The target was the YebG protein from Gammaproteobacteria.

Target sequence: MSITPMWRVDRDGTMFADKKSAEAHDKMLELAENFGQLLESRFEMDEKLAENIGLLLSQNKETLLRALKGKPELLLTIDHAENSDEASETPDQPEKRTLAAV

Starting minibinder: NLERLRELFRELLRILNAEYAEIADSDLSFEEGVRQLTRFYERSRRQLKRLVREIGDDDPDAQEVLARFKRKFLRNIRQLRLRRERRGRRVVV

All structures and outcomes described here reflect how a predictive model saw the interface, and none was measured in a laboratory.

The first mutant combined the binder edits Arg68His, Leu82Ile and Gly88Gln, and ranked far worse than the starting design, which served as the template. Arg68, in helix 3, had formed a salt bridge with target Glu40, hydrogen-bonded to the backbone of target Met45 and rested against target Glu47. Histidine still met both glutamates but lost the salt bridge and the backbone bond. Ile82 only grazed target Arg11, where leucine had packed, and loop residue Gln88 made no lasting contact. The binder shifted on the target, and the loss could not be assigned to one edit.

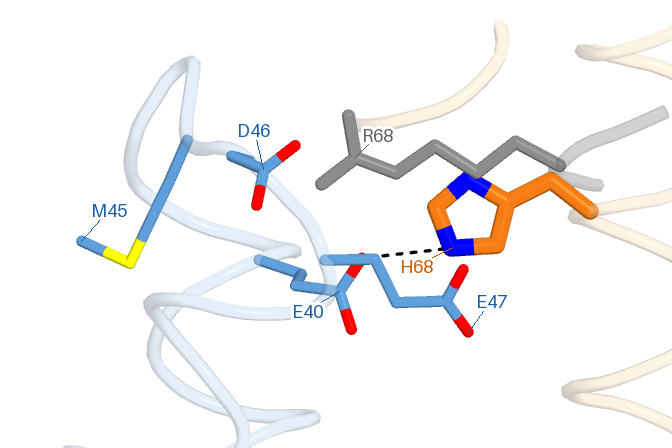
Arg68His, with the old side chain in gray, the new one in orange, and target Glu40, Met45, Asp46 and Glu47 in blue. Throughout, dashed lines are the polar contacts of just the one model drawn; the description keeps to bonds found in a majority of the models.

Arg14Asp, Asn76Gln and Val91Arg together were predicted to impair binding. In helix 1, Asp14 turned a like-charge encounter with target Arg42 into a salt bridge, but gave up packing and a backbone hydrogen bond at target Ser41. Gln76 lost the hydrogen bond to target Gln37. In the binder's strand, Val91 had paired with the backbone of target Met6 and packed against target Met6, Arg8 and Met15, whereas arginine held none of these contacts. The losses apparently outweighed the new charge pair.

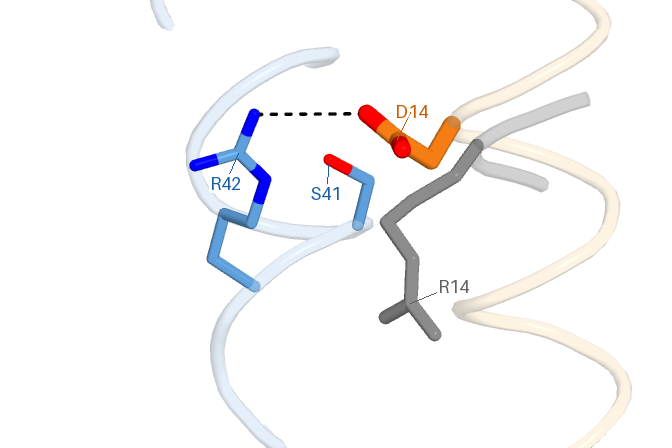
Arg14Asp beside target Ser41 and Arg42.

Gln79Met alone underperformed the template in silico. This helix 3 position exchanged a hydrogen bond to target Glu33 for packing on the same residue, and binder Arg87 lost contact with target Glu23. In this setting, a nonpolar contact with one glutamate seemed a poor substitute for a polar bond.

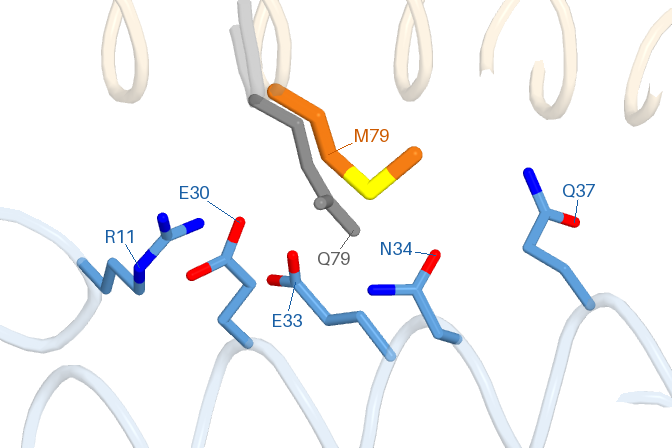
Gln79Met with target Arg11, Glu30, Glu33, Asn34 and Gln37.

With Leu13Met, predicted affinity rose, and the mutant became the template. Both side chains reached from helix 1 to target Glu40 and Ser41, so the differences lay nearby. Binder Asn17 gained a hydrogen bond to target Ser41, and binder Lys72 engaged target Gln37, although binder Arg6 lost its salt bridge with target Glu44. The more flexible methionine may have let the helices settle more favorably.

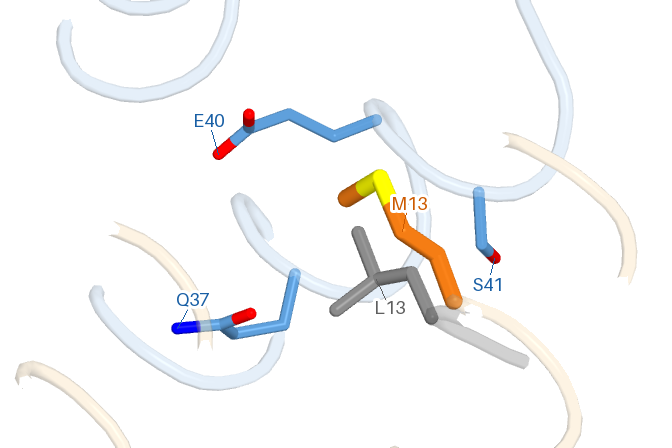
Leu13Met next to target Gln37, Glu40 and Ser41.

The next mutant carried Arg68Leu, Asn76Ser and Arg86Thr, and its predicted affinity fell sharply. It could not be placed reliably on the target, leaving its contacts unknown. In the template, Asn76 only brushed target Gln37, and loop residue Arg86 lay near the like-charged target Lys19. Arg68 had the most to lose, since leucine cannot reproduce its polar bonds to target Glu40 and Met45, but that edit was not isolated.

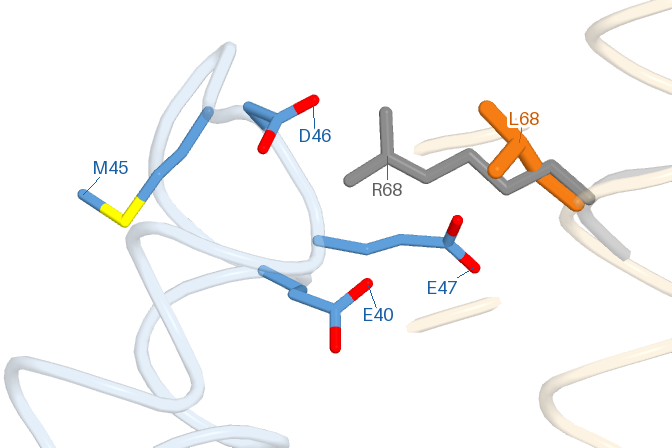
Arg68Leu, laid onto the template's pose, with target Glu40, Met45, Asp46 and Glu47.

Asn76Gln by itself left the ranking about the same and was not kept. Asparagine's marginal contact with target Gln37 disappeared, suggesting that this helix 3 position contributed little in this template.

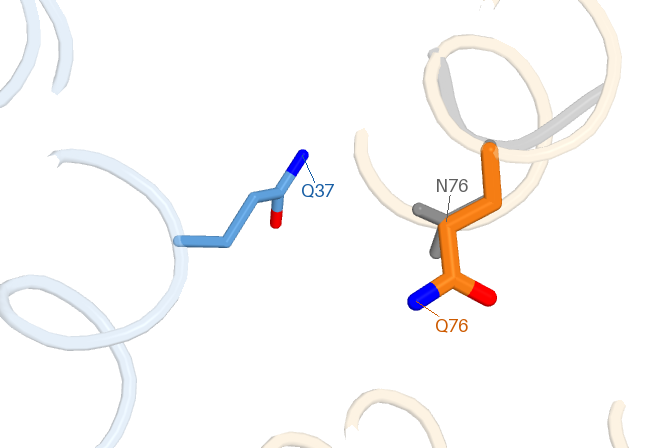
Asn76Gln near target Gln37.

Arg89Tyr was predicted to impair binding. Arg89 had secured the binder's strand through a backbone hydrogen bond with target Arg8 and a salt bridge with target Asp10. Tyrosine instead lay against target Trp7, Val9, Lys19, Ala22 and Glu23, while binder Gly88 and Arg90 formed backbone bonds with target Asp10 and Arg8, respectively. The strand appeared to have slipped in register, and the broad aromatic contact did not seem to compensate.

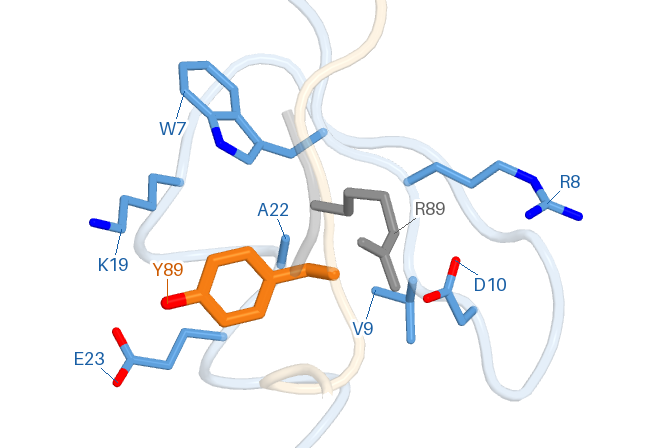
Arg89Tyr among target Trp7, Arg8, Val9, Asp10, Lys19, Ala22 and Glu23.

The single edit Arg83Gln ranked far worse. Arg83, late in helix 3, had formed a salt bridge with target Glu30, and the shorter, neutral glutamine found no stable partner. Contacts also lapsed elsewhere, between binder Asn17 and target Ser41 and in the packing of binder Val91 on target Met6. This charge pair therefore probably helped to position the whole binder.

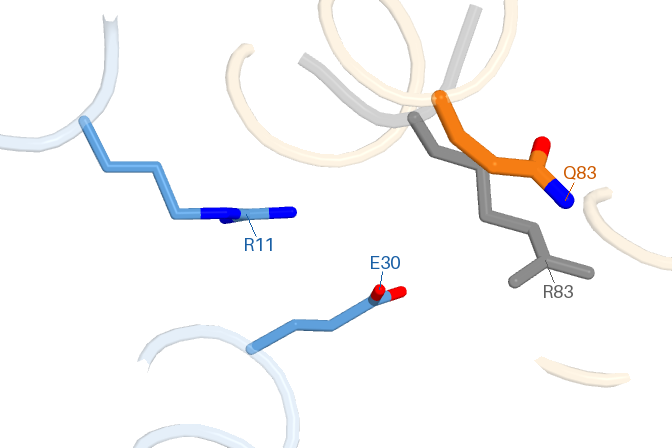
Arg83Gln with target Arg11 and Glu30.

A mutant bearing Arg68Lys, Val91Arg and Val92Ala underperformed by a wide margin in silico. Lys68 preserved the bonds to target Glu40 and Met45, though not the packing on target Glu47. Arg91 again disengaged from the target, Ala92 lost valine's contact with target Ile3, and the binder moved. Weaker nonpolar anchoring of the strand was a plausible cause, but could not be separated from the change at position 68.

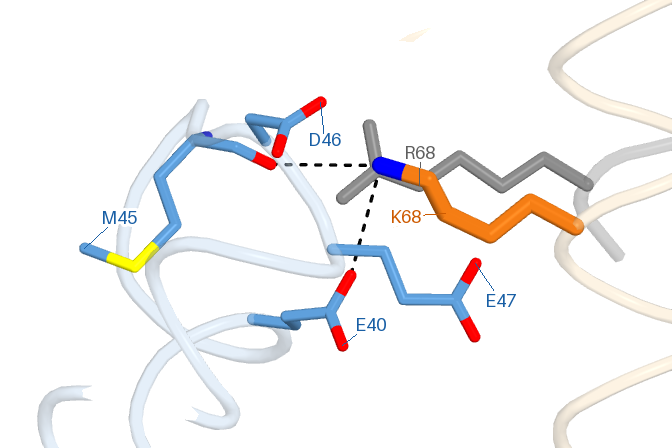
Arg68Lys alongside target Glu40, Met45, Asp46 and Glu47.

Asp59Glu, Lys72Phe and Leu82Tyr were jointly predicted to improve binding, and all three entered the template. Phe72 gave up lysine's hydrogen bond to target Gln37 but packed against both that residue and target Glu40. Tyr82 kept the contact with target Arg11 and extended it to target Asp10. Loop position 59 had no regular partner before or after. The aromatic rings may have helped by covering more of the target's side chains, although neither was tested alone.

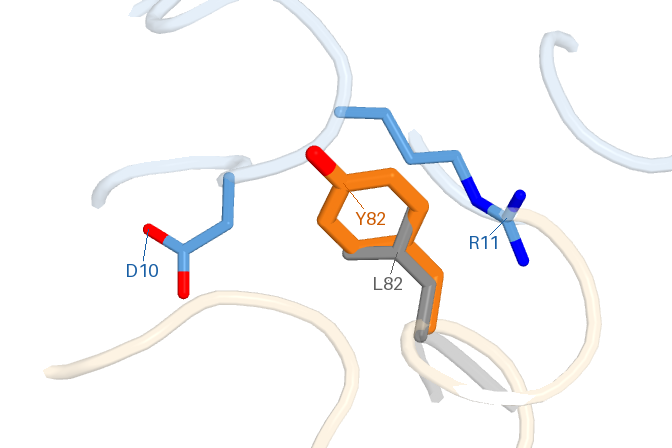
Leu82Tyr beside target Asp10 and Arg11.

Predicted affinity was essentially unchanged by Arg6Gln, so the template stood. Either residue at this helix 1 position only skimmed target Glu44. Binder Arg10 lost its salt bridge to that glutamate at no evident cost, suggesting a tolerant edge of the interface.

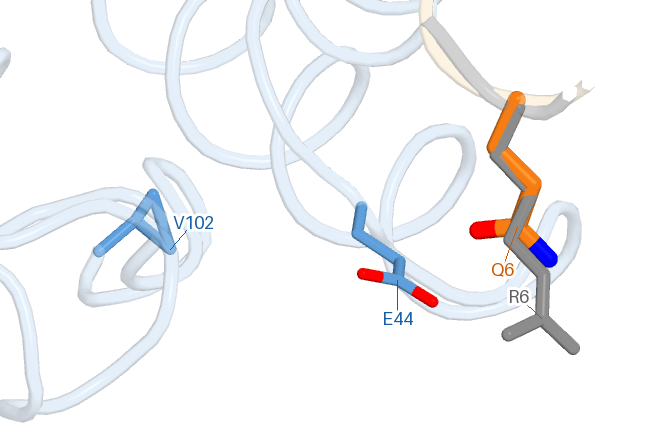
Arg6Gln with target Glu44 and Val102.

Combining Arg71Tyr, Phe72Glu and Gly88Ala caused a large fall in predicted affinity. No dependable binding arrangement emerged, so only the former contacts offered clues. Arg71 had formed a salt bridge with target Glu47, Phe72 had covered target Gln37 and Glu40, and Gly88 had lightly touched the target around Trp7. Removing a positive charge and adding a negative one opposite acidic residues was probably unfavorable, and alanine may also have restricted the loop.

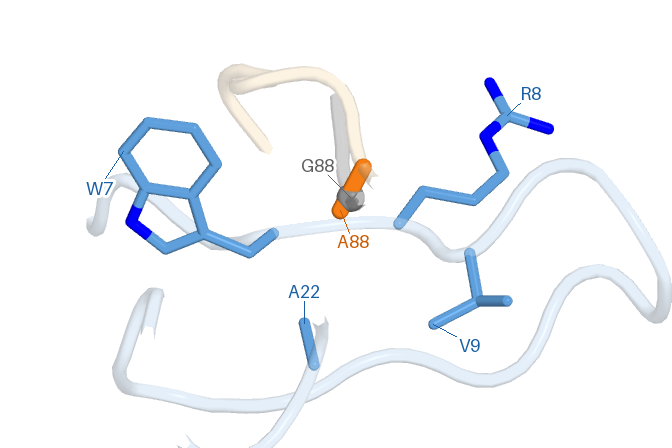
Gly88Ala near target Trp7, Arg8, Val9 and Ala22.

Gln79Met, now made in the template containing Met13, Glu59, Phe72 and Tyr82, outperformed it in silico and was carried forward. Here glutamine had packed on target Glu33 and hydrogen-bonded to target Asn34 and Gln37. Methionine lay against all three, and target Gln37 gained hydrogen bonds from binder Arg75 and the backbone of binder Phe72. In the starting design, methionine had reached only target Glu33. The intervening edits had presumably positioned it over a broader surface, which would account for the opposite outcomes.

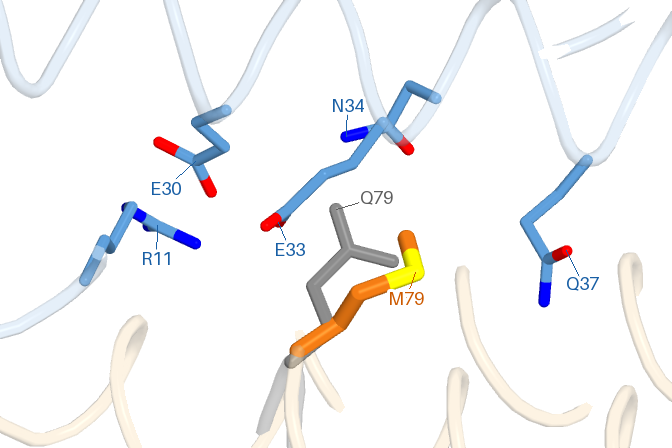
Gln79Met among target Arg11, Glu30, Glu33, Asn34 and Gln37.

The mutant with Val34Ala, Asp58Pro and Val93Gln ranked about level with the template and was not adopted. Binder positions 34, in helix 2, and 58, in a loop, made no persistent target contact in either form. At the end of the strand, glutamine leaned on target Met6 as valine had, consistent with the unchanged ranking.

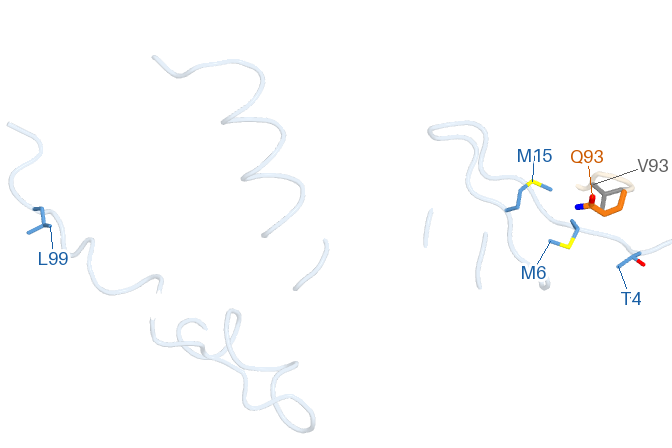
Val93Gln with target Thr4, Met6, Met15 and Leu99.

When Arg68Lys was made alone, predicted affinity fell. Lysine merely packed on target Glu40, without the salt bridge, the backbone bond to target Met45 or the contact with target Glu47. Binder Arg10, Met13 and Arg14 also lost contacts. Positive charge alone thus seemed insufficient: arginine's longer reach and branched hydrogen-bonding group probably let it engage all three partners, which no replacement was seen to do.

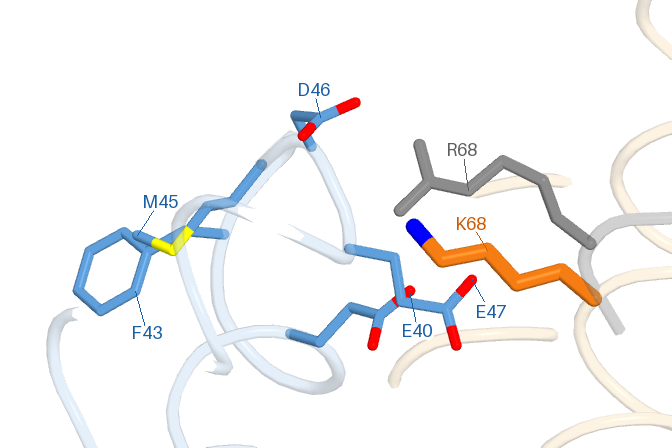
Arg68Lys next to target Glu40, Phe43, Met45, Asp46 and Glu47.

Leu12His made no appreciable difference to predicted binding and was not retained. Although adjacent to Met13 in the binder's helix 1, neither leucine nor histidine engaged the target consistently.

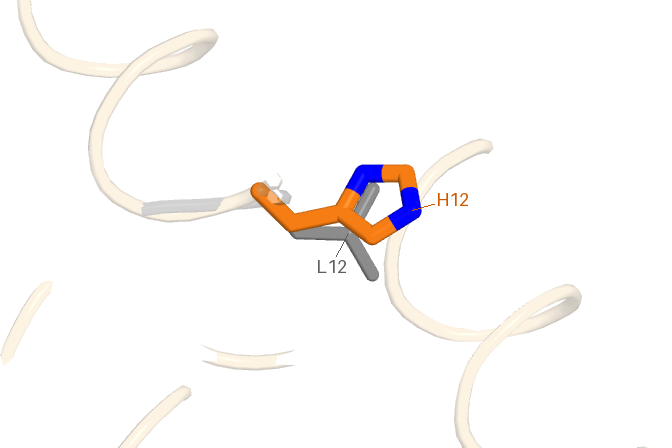
Leu12His, with no target residue close enough to be drawn.

The best design overall carried Leu13Met, Asp59Glu, Lys72Phe, Gln79Met and Leu82Tyr. It ranked far better than the starting design, and its interface was predicted with confidence.

Final sequence: NLERLRELFRELMRILNAEYAEIADSDLSFEEGVRQLTRFYERSRRQLKRLVREIGDDEPDAQEVLARFKRFFLRNIRMLRYRRERRGRRVVV

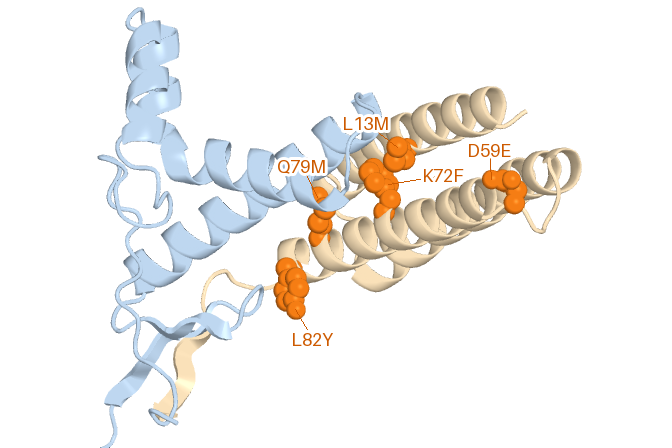
The final complex, with the target in pale blue, the binder in pale orange and the side chains that differ from the start as orange spheres.

Taken together, the predictions favored a binder that presented arginines to the target's acidic helical surface. The clearest cases were binder Arg83, opposite target Glu30, and binder Arg68, spanning target Glu40, Met45 and Glu47. Around these anchors they favored methionine at position 13, against target Glu40 and Ser41, and aromatic residues at 72 and 82, though these were supported only as part of a combined change. Methionine at 79 was favored when it could reach target Asn34 and Gln37 as well as Glu33.

The preferred strand paired with the backbone of target Met6 and Arg8, with binder Arg89 meeting target Asp10 and, on less direct evidence, valines at 91 and 92 supplying nonpolar packing. Binder positions 6, 12, 34, 58, 76 and 93 tolerated the edits that left the ranking level. The predictions argued against neutralizing position 83, replacing Arg68 even with lysine, or placing tyrosine at 89, and, from combined edits only, against glutamate at 72 or arginine at 91.